# Reshaping a minibinder for a Clostridium protein kinase domain

Our target was a protein kinase domain protein from Clostridium.

Target sequence: MSKLYGDYYSGIDVINLKFIGQGTQGKVYFLPPNKVIKIFHSNRSCKDQFYILECAKNSRFFPKVYKHDDYSIVMDFVPGVNLRDYLAKNKLSKKLAFELVELVCEFERLGFTRLDIRAPHIFVQADESIIAIDPRKTFHIVQKYPKKILGTLRKFGYLDQFFSLIKNKYSDKYSHWKNL

Starting binder: DDVDAAAEELRRRLSPAEQRAEIAKVERRLLEAEERADDEGIDVSKLLTPRDWAFIRLDRYLHLQN

The two are predicted to dock like this:
Amino acid sequence: MSKLYGDYYSGIDVINLKFIGQGTQGKVYFLPPNKVIKIFHSNRSCKDQFYILECAKNSRFFPKVYKHDDYSIVMDFVPGVNLRDYLAKNKLSKKLAFELVELVCEFERLGFTRLDIRAPHIFVQADESIIAIDPRKTFHIVQKYPKKILGTLRKFGYLDQFFSLIKNKYSDKYSHWKNL
Amino acid sequence: DDVDAAAEELRRRLSPAEQRAEIAKVERRLLEAEERADDEGIDVSKLLTPRDWAFIRLDRYLHLQN
């Protein structure tokens, strides 16, 4: 039950892989040169996340999945800085504001009923594109607007600037979200 | 090692039906704890007991056998 049990996931020996971090659902290890393996606490969490990522497999906003088993997913390594930490040290650009709206539009296109993704799960890339990680309960919870993104923008004092930036291009989202 | 030993003890002391029932309860607690840990930015390991983690380990062992 000990060493062999903990050593192989998705056909990969993980004993010597570099530990990246402890997530809420499990541990993440670096798989050179550009992937990670996430090892979940539960089979249910692993299956649920794999299903969501498979639904999103052609989206530029989600990591590509390469392998999975009952307790692990092998996917793209997502570099960059999560949105909360990014906004603590950087101003909100027009590019990033538009990317955040487009992420929500992508959730809607994918049929996700839950639009309230949290800032720590949005990673800002060097070119200010964004990747969402750790999608959870996207079909089991209903939230019709990006409450957590807007709350984070408010916390850092960027909410008025965000709406000013998106008003003309995303007037429908502006009108829907401005007074929530 | 402590979690592995605890999981083996649970496997020996409980019937398969009792194991399944307890694992189901712990799975619900784990899923709730994962949501709370994400919302509050805290370590999920602090929201579950050592016995809970033993059942989580036992569940993994049973899945990987099959």
């Amino acid at each position: 039950m000990s060493k062999l049990y903990g050593d192989y996931y998705s056909g990969i020996d993980v004993i010597n892989l570099k530990f990246i971090g402890q997530g809420t659902q499990g541990k993440v290890y670096f798989l050179p040169p550009n992937k990670v393996i996430k090892i979940f606490h539960s089979n249910r969490s692993c299956k649920d996340q794999f299903y969501i990522l498979e639904c999103a497999k052609n989206s530029r906003f989600f990591p590509k999945v390469y392998k999975h088993d009952d307790y692990s997913i092998v996917m793209d390594f997502v570099p960059g800085v999560n949105l909360r930490d990014y906004l603590a040290k950087n101003k909100l650009s027009k590019k990033l504001a538009f990317e955040l709206v487009e992420l929500v539009c992508e959730f809607e296109r994918l049929g996700f009923t839950r639009l309230d993704i949290r800032a720590p799960h949005i990673f800002v890339q060097a070119d200010e594109s964004i990747i969402a990680i750790d999608p959870r309960k996207t079909f089991h919870i209903v939230q019709k607007y990006p409450k957590k993104i807007l709350g984070t923008l408010r916390k850092f004092g960027y909410l008025d600037q965000f709406f000013s930036l998106i008003k003309n291009k995303y007037s429908d989202k502006y009108s829907h979200w401005k007074n929530l | 090692d402590d979690v592995d030993a605890a999981a083996e003890e649970l496997r020996r002391r409980l019937s398969p039906a009792e194991q399944r029932a307890e694992i189901a309860k712990v799975e619900r607690r784990l899923l709730e704890a994962e949501e709370r840990a994400d919302d509050e930015g805290i370590d999920v390991s602090k929201l579950l007991t050592p016995r809970d983690w033993a059942f989580i380990r036992l569940d993994r062992y049973l899945h990987l056998q099959n």

Every structure here was computed, and every effect on binding is a judgment drawn from a predicted interface, with nothing measured.

## 1. R60→Q

We began in the binder's third helix, where R60→Q was predicted to be deleterious. The arginine had rested against target Y5 and Y71 and made hydrogen bonds to Y9, Y71 and the F40 backbone. Glutamine, shorter and uncharged, managed only contact with Y71 and a hydrogen bond to the H41 backbone. It probably could not span this tyrosine cluster. The starting design remained the reference.

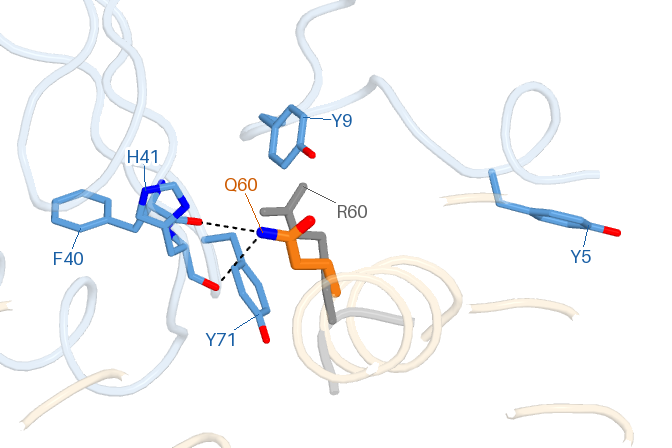
R60→Q near target Y5, Y9, F40, H41 and Y71, with the old side chain gray, the new one orange and target residues blue. These views use one predicted model apiece and draw its polar contacts as dashes; some don't hold up in repeat predictions, and the text doesn't count them.

## 2. E35→D and D59→M

This candidate combined E35→D in helix 2 with D59→M in helix 3, and computed binding went up. Position 35 kept its salt bridge to target R136 but exchanged R114 for K137. At 59, an aspartate that grazed target Y71 became a methionine lying against S42. Binder I56 also gained contact with target H41. We could not divide the credit, and both substitutions entered the reference.

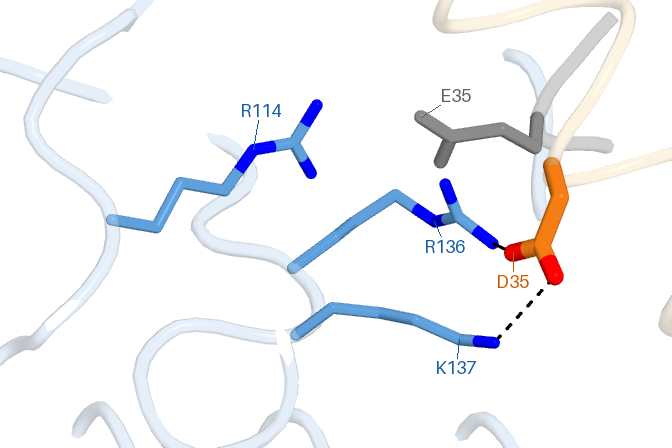
E35→D beside target R114, R136 and K137.

## 3. R60→F

Back at position 60, R60→F was expected to reduce affinity sharply. No reliable binding arrangement emerged, so there were no new contacts to read. A ring might seem at home beside target Y9 and Y71, but phenylalanine cannot supply arginine's hydrogen bond to Y9. Together with the glutamine result, this suggested a need for both reach and hydrogen-bond donors. We kept R60.

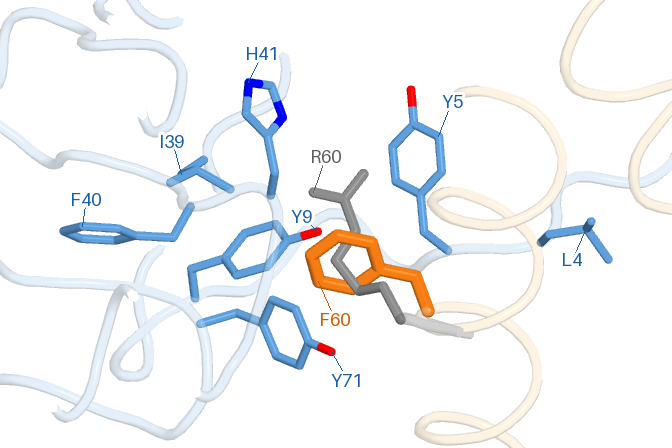
R60→F laid onto the earlier design's pose, among target residues including Y5, Y9 and Y71.

## 4. D35→L and M59→F

With D35→L and M59→F together, computed binding fell steeply, and the binder could not be placed with confidence. Leucine removed the charge that had paired with target R136 and K137, while phenylalanine put a rigid ring where flexible methionine had met S42. Either could have been responsible, and neither was kept.

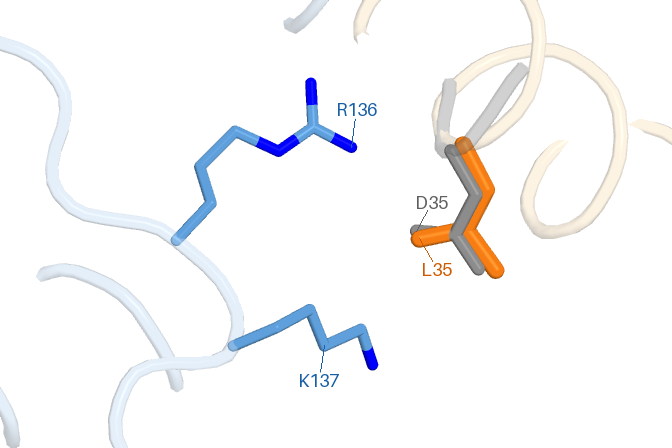
D35→L with target R136 and K137.

## 5. G41→A

Next came G41→A, in the loop after the binder's second helix, and it was predicted to be beneficial. Both residues only brushed target R118, and the one new contact lay elsewhere, between binder L64 and target Y9. Local contacts therefore offered little explanation, though alanine may have steadied the loop by restricting its backbone. This candidate became the reference.

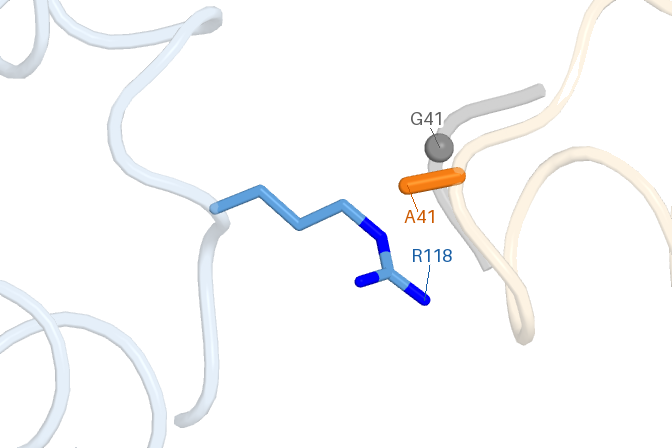
G41→A near target R118.

## 6. R57→M

In helix 3, R57→M was expected to reduce affinity. The arginine had formed a salt bridge with target D7, whereas methionine leaned against L4. That hydrophobic contact apparently did not make up for the lost charge pair, and the reference kept its arginine.

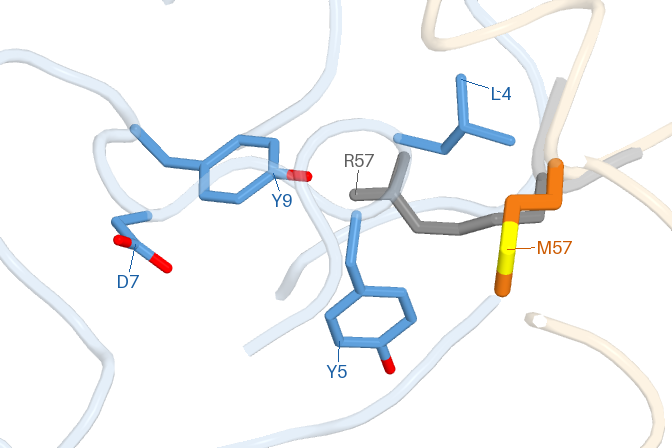
R57→M among target L4, Y5, D7 and Y9.

## 7. Y61→R

One helical turn along, Y61→R was predicted to be roughly neutral. The tyrosine had lain against target L4 and Y5, and arginine found no lasting partner. Binder D38 also lost its salt bridge to target R114. So a visible contact could vanish at little computed cost. With no clear gain, Y61 stayed.

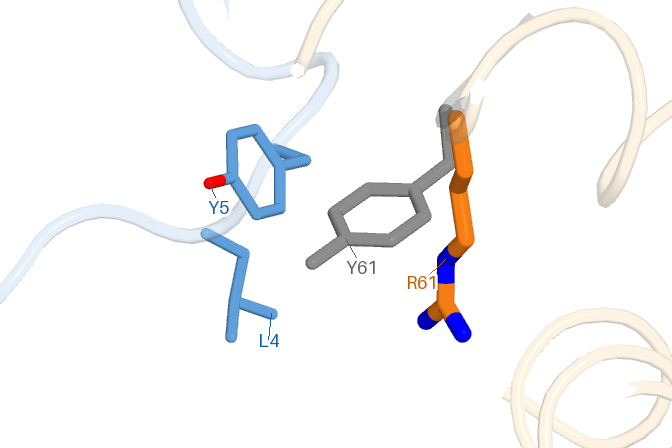
Y61→R beside target L4 and Y5.

## 8. R57→Y

For R57→Y, computed binding dropped a long way. Tyrosine gave up the salt bridge to target D7 and scarcely reached S2. Nearby, binder R60 lost both its hydrogen bond and its packing with target Y9. Both replacements at 57 removed a positive charge, but the ring may also have disturbed its neighbor, which would fit the larger penalty. The reference was unchanged.

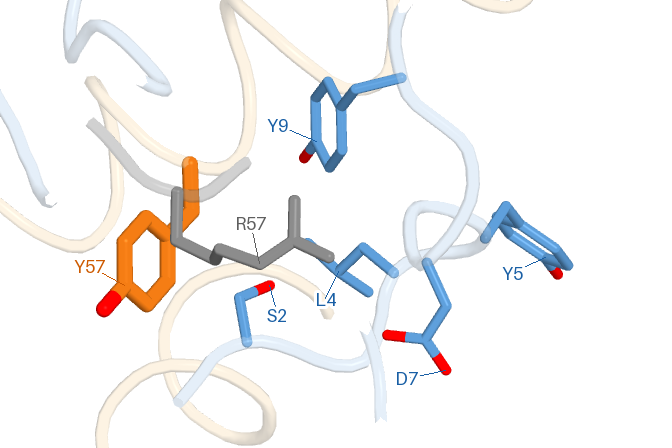
R57→Y with target S2, L4, Y5, D7 and Y9.

## 9. D38→Y

At the end of helix 2, D38→Y was expected to enhance affinity. Consider what it gave up: salt bridges to target R114, R118 and R136. In their place, tyrosine nestled against R118, H121 and R136, plausibly because arginines offer broad, flat surfaces to an aromatic ring.

The neighbors adjusted too. Binder E34 gained a salt bridge to target R136, the L31 backbone hydrogen-bonded to that same arginine, and A37 took over from E34 in contacting T24. We carried Y38 forward in the new reference.

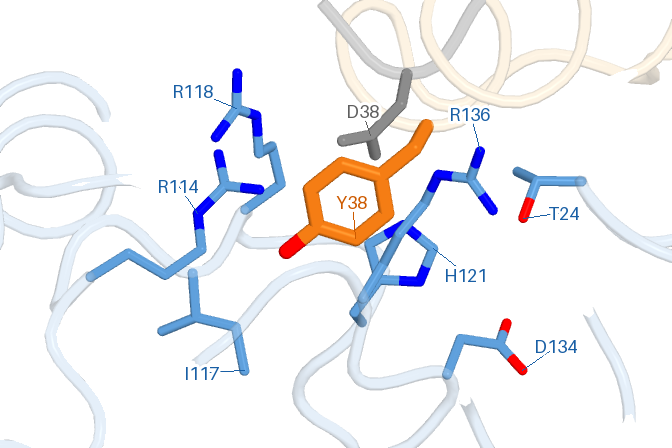
D38→Y among target residues including R114, R118, H121 and R136.

## 10. D4→E and I56→F

Pairing D4→E in helix 1 with I56→F in helix 3 was predicted to be strongly deleterious. Aspartate had sat against target Y5, while glutamate only skimmed M1. Isoleucine had contacted target H41, while phenylalanine held on to nothing. Binder M59 and R60 also lost their packing against target S42 and Y9, respectively. That hinted at a displaced third helix, although neither substitution could be blamed alone. Both were dropped.

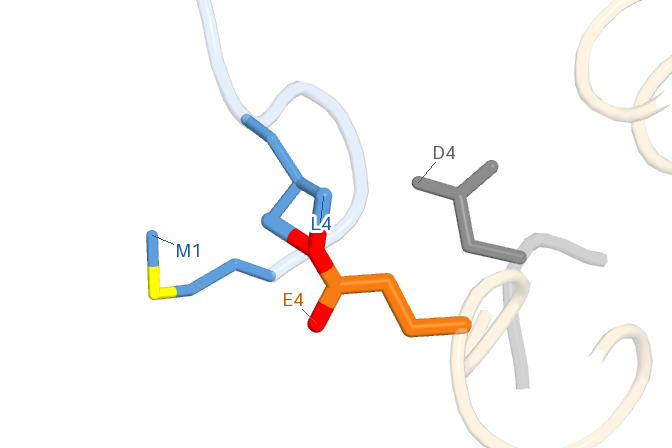
D4→E near target M1 and L4, with the old binder laid onto the new pose.

## 11. K46→T

The loop substitution K46→T left computed binding about where it was. Neither side chain engaged the target consistently, so indifference here was understandable. Binder D39 gained some packing against target R118, without evident benefit, and the reference retained K46.

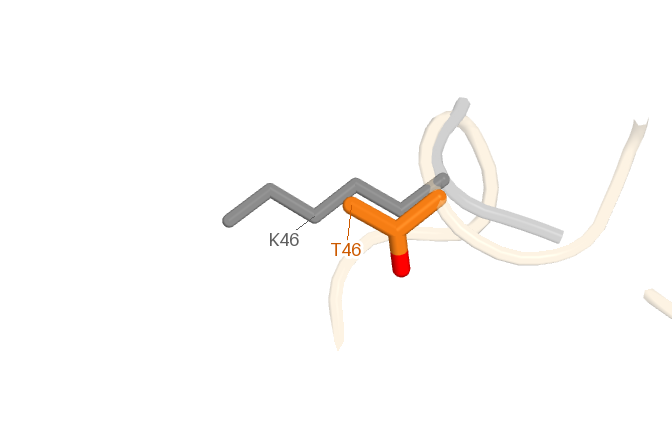
K46→T, with no target residue close enough to be drawn.

## 12. E34→Q and D43→T

This candidate carried E34→Q in helix 2 and D43→T in the following loop, and it was expected to reduce affinity greatly. Glutamine preserved the contact with target Q25 and the hydrogen bond to S45, and even added one to the T24 backbone, but it lost the R136 salt bridge. Threonine let go of target Q22, while binder A37 and A41 parted from T24 and P120. The lost charges, a shifted loop or both may have mattered. We adopted neither substitution.

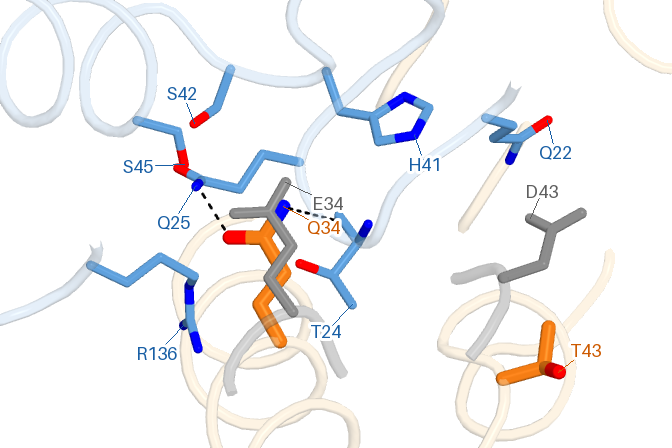
E34→Q and D43→T with target residues including Q22, T24, Q25, S45 and R136.

## 13. I56→Y

On its own, I56→Y sent computed binding far down. Isoleucine had fitted against target H41, but with tyrosine the complex had no dependable predicted arrangement. Alongside the earlier candidate containing F56, this suggested too little room for an aromatic ring. I56 stayed in the reference.

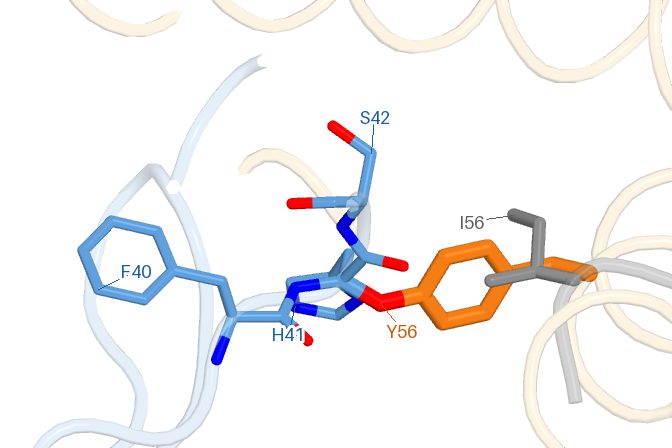
I56→Y beside target F40, H41 and S42.

## 14. E27→K

The charge reversal E27→K, in helix 2, was predicted to be essentially neutral. Glutamate had formed a salt bridge with target R44 in the starting design, but by now it hardly met that residue, so there was probably little to lose. Lysine made no persistent contact, and binder L31 slipped off R44. The reference stood.

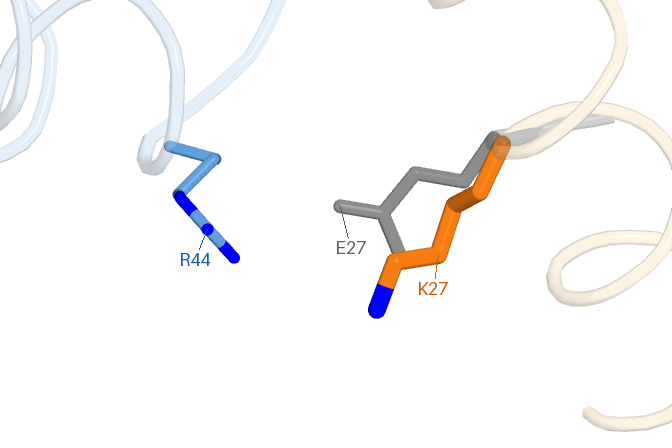
E27→K near target R44.

## 15. L30→A

Trimming helix 2 with L30→A was predicted to be highly deleterious. Leucine had rested on target H41, which alanine no longer reached, and binder D43 lost touch with target Q22. Since binder W53 and I56 also met H41 in the reference, the smaller side chain likely left a gap in a shared hydrophobic patch. We kept L30.

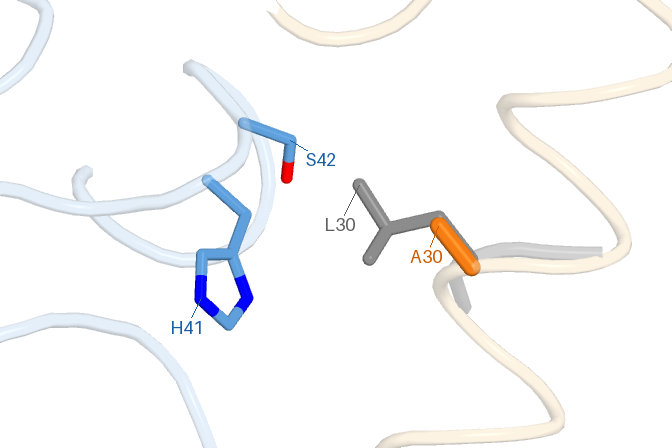
L30→A with target H41 and S42.

## 16. E27→R

With E27→R, computed binding showed no real change. Like lysine, arginine found no stable partner in place of glutamate's marginal contact with target R44. Binder L31 lost its contacts with target R44 and R136, while Y38 and D39 gained contacts with R114 and R118. Position 27 again seemed tolerant, and the substitution was not retained.

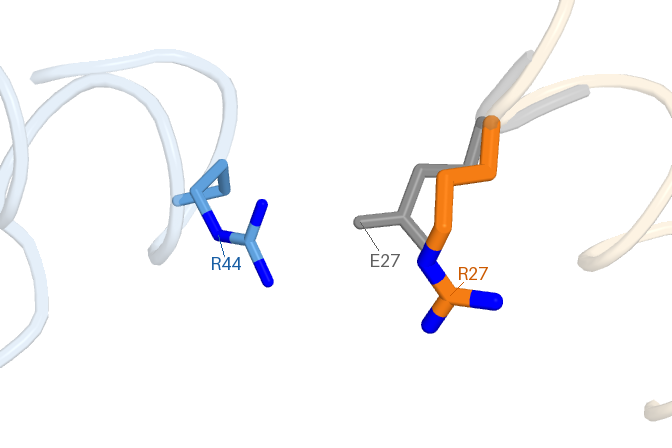
E27→R near target R44.

## What this target wants from a binder

The best design was candidate 9, carrying E35→D, D38→Y, G41→A and D59→M. Its computed binding was far better than the starting design's, and its interface was predicted with confidence.

Final binder: DDVDAAAEELRRRLSPAEQRAEIAKVERRLLEAEDRAYDEAIDVSKLLTPRDWAFIRLMRYLHLQN

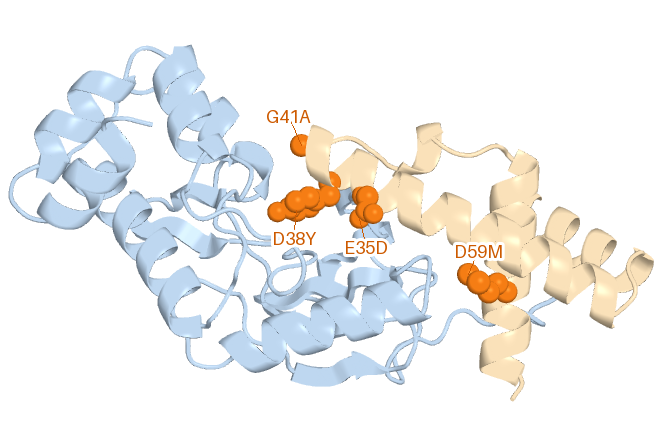
The whole final complex, with the target pale blue, the binder pale orange and the side chains that differ from the start as orange spheres.

So what did the predictions favor? Against the target's basic patch, they favored an aromatic ring with acids beside it: binder Y38 against target R118, H121 and R136, and binder E34, D35 and D39 pairing with R136, K137 and R118. The ring was tested alone, whereas the acids at 34 and 35 were changed only alongside other substitutions.

Around target H41, they favored closely fitted hydrophobic side chains, with leucine at binder position 30 and isoleucine at 56, next to the untested W53. Methionine at 59, against target S42, arrived as half of a favorable pair. In the binder's loop, alanine was preferred to glycine at 41, where it ended up against target P120.

At the target's tyrosine-rich surface, the predictions favored two arginines. Binder R60 offered reach and hydrogen bonding at Y9, plus contact with Y71. R57 paired with target D7 when it was tested, although it lay against Y5 in the final model.

The changes to avoid, by these predictions, were shrinking binder L30, putting a ring at 56, and replacing R57 or R60 with uncharged residues. Positions 27, 46 and 61 tolerated the substitutions tried but offered no computed gain.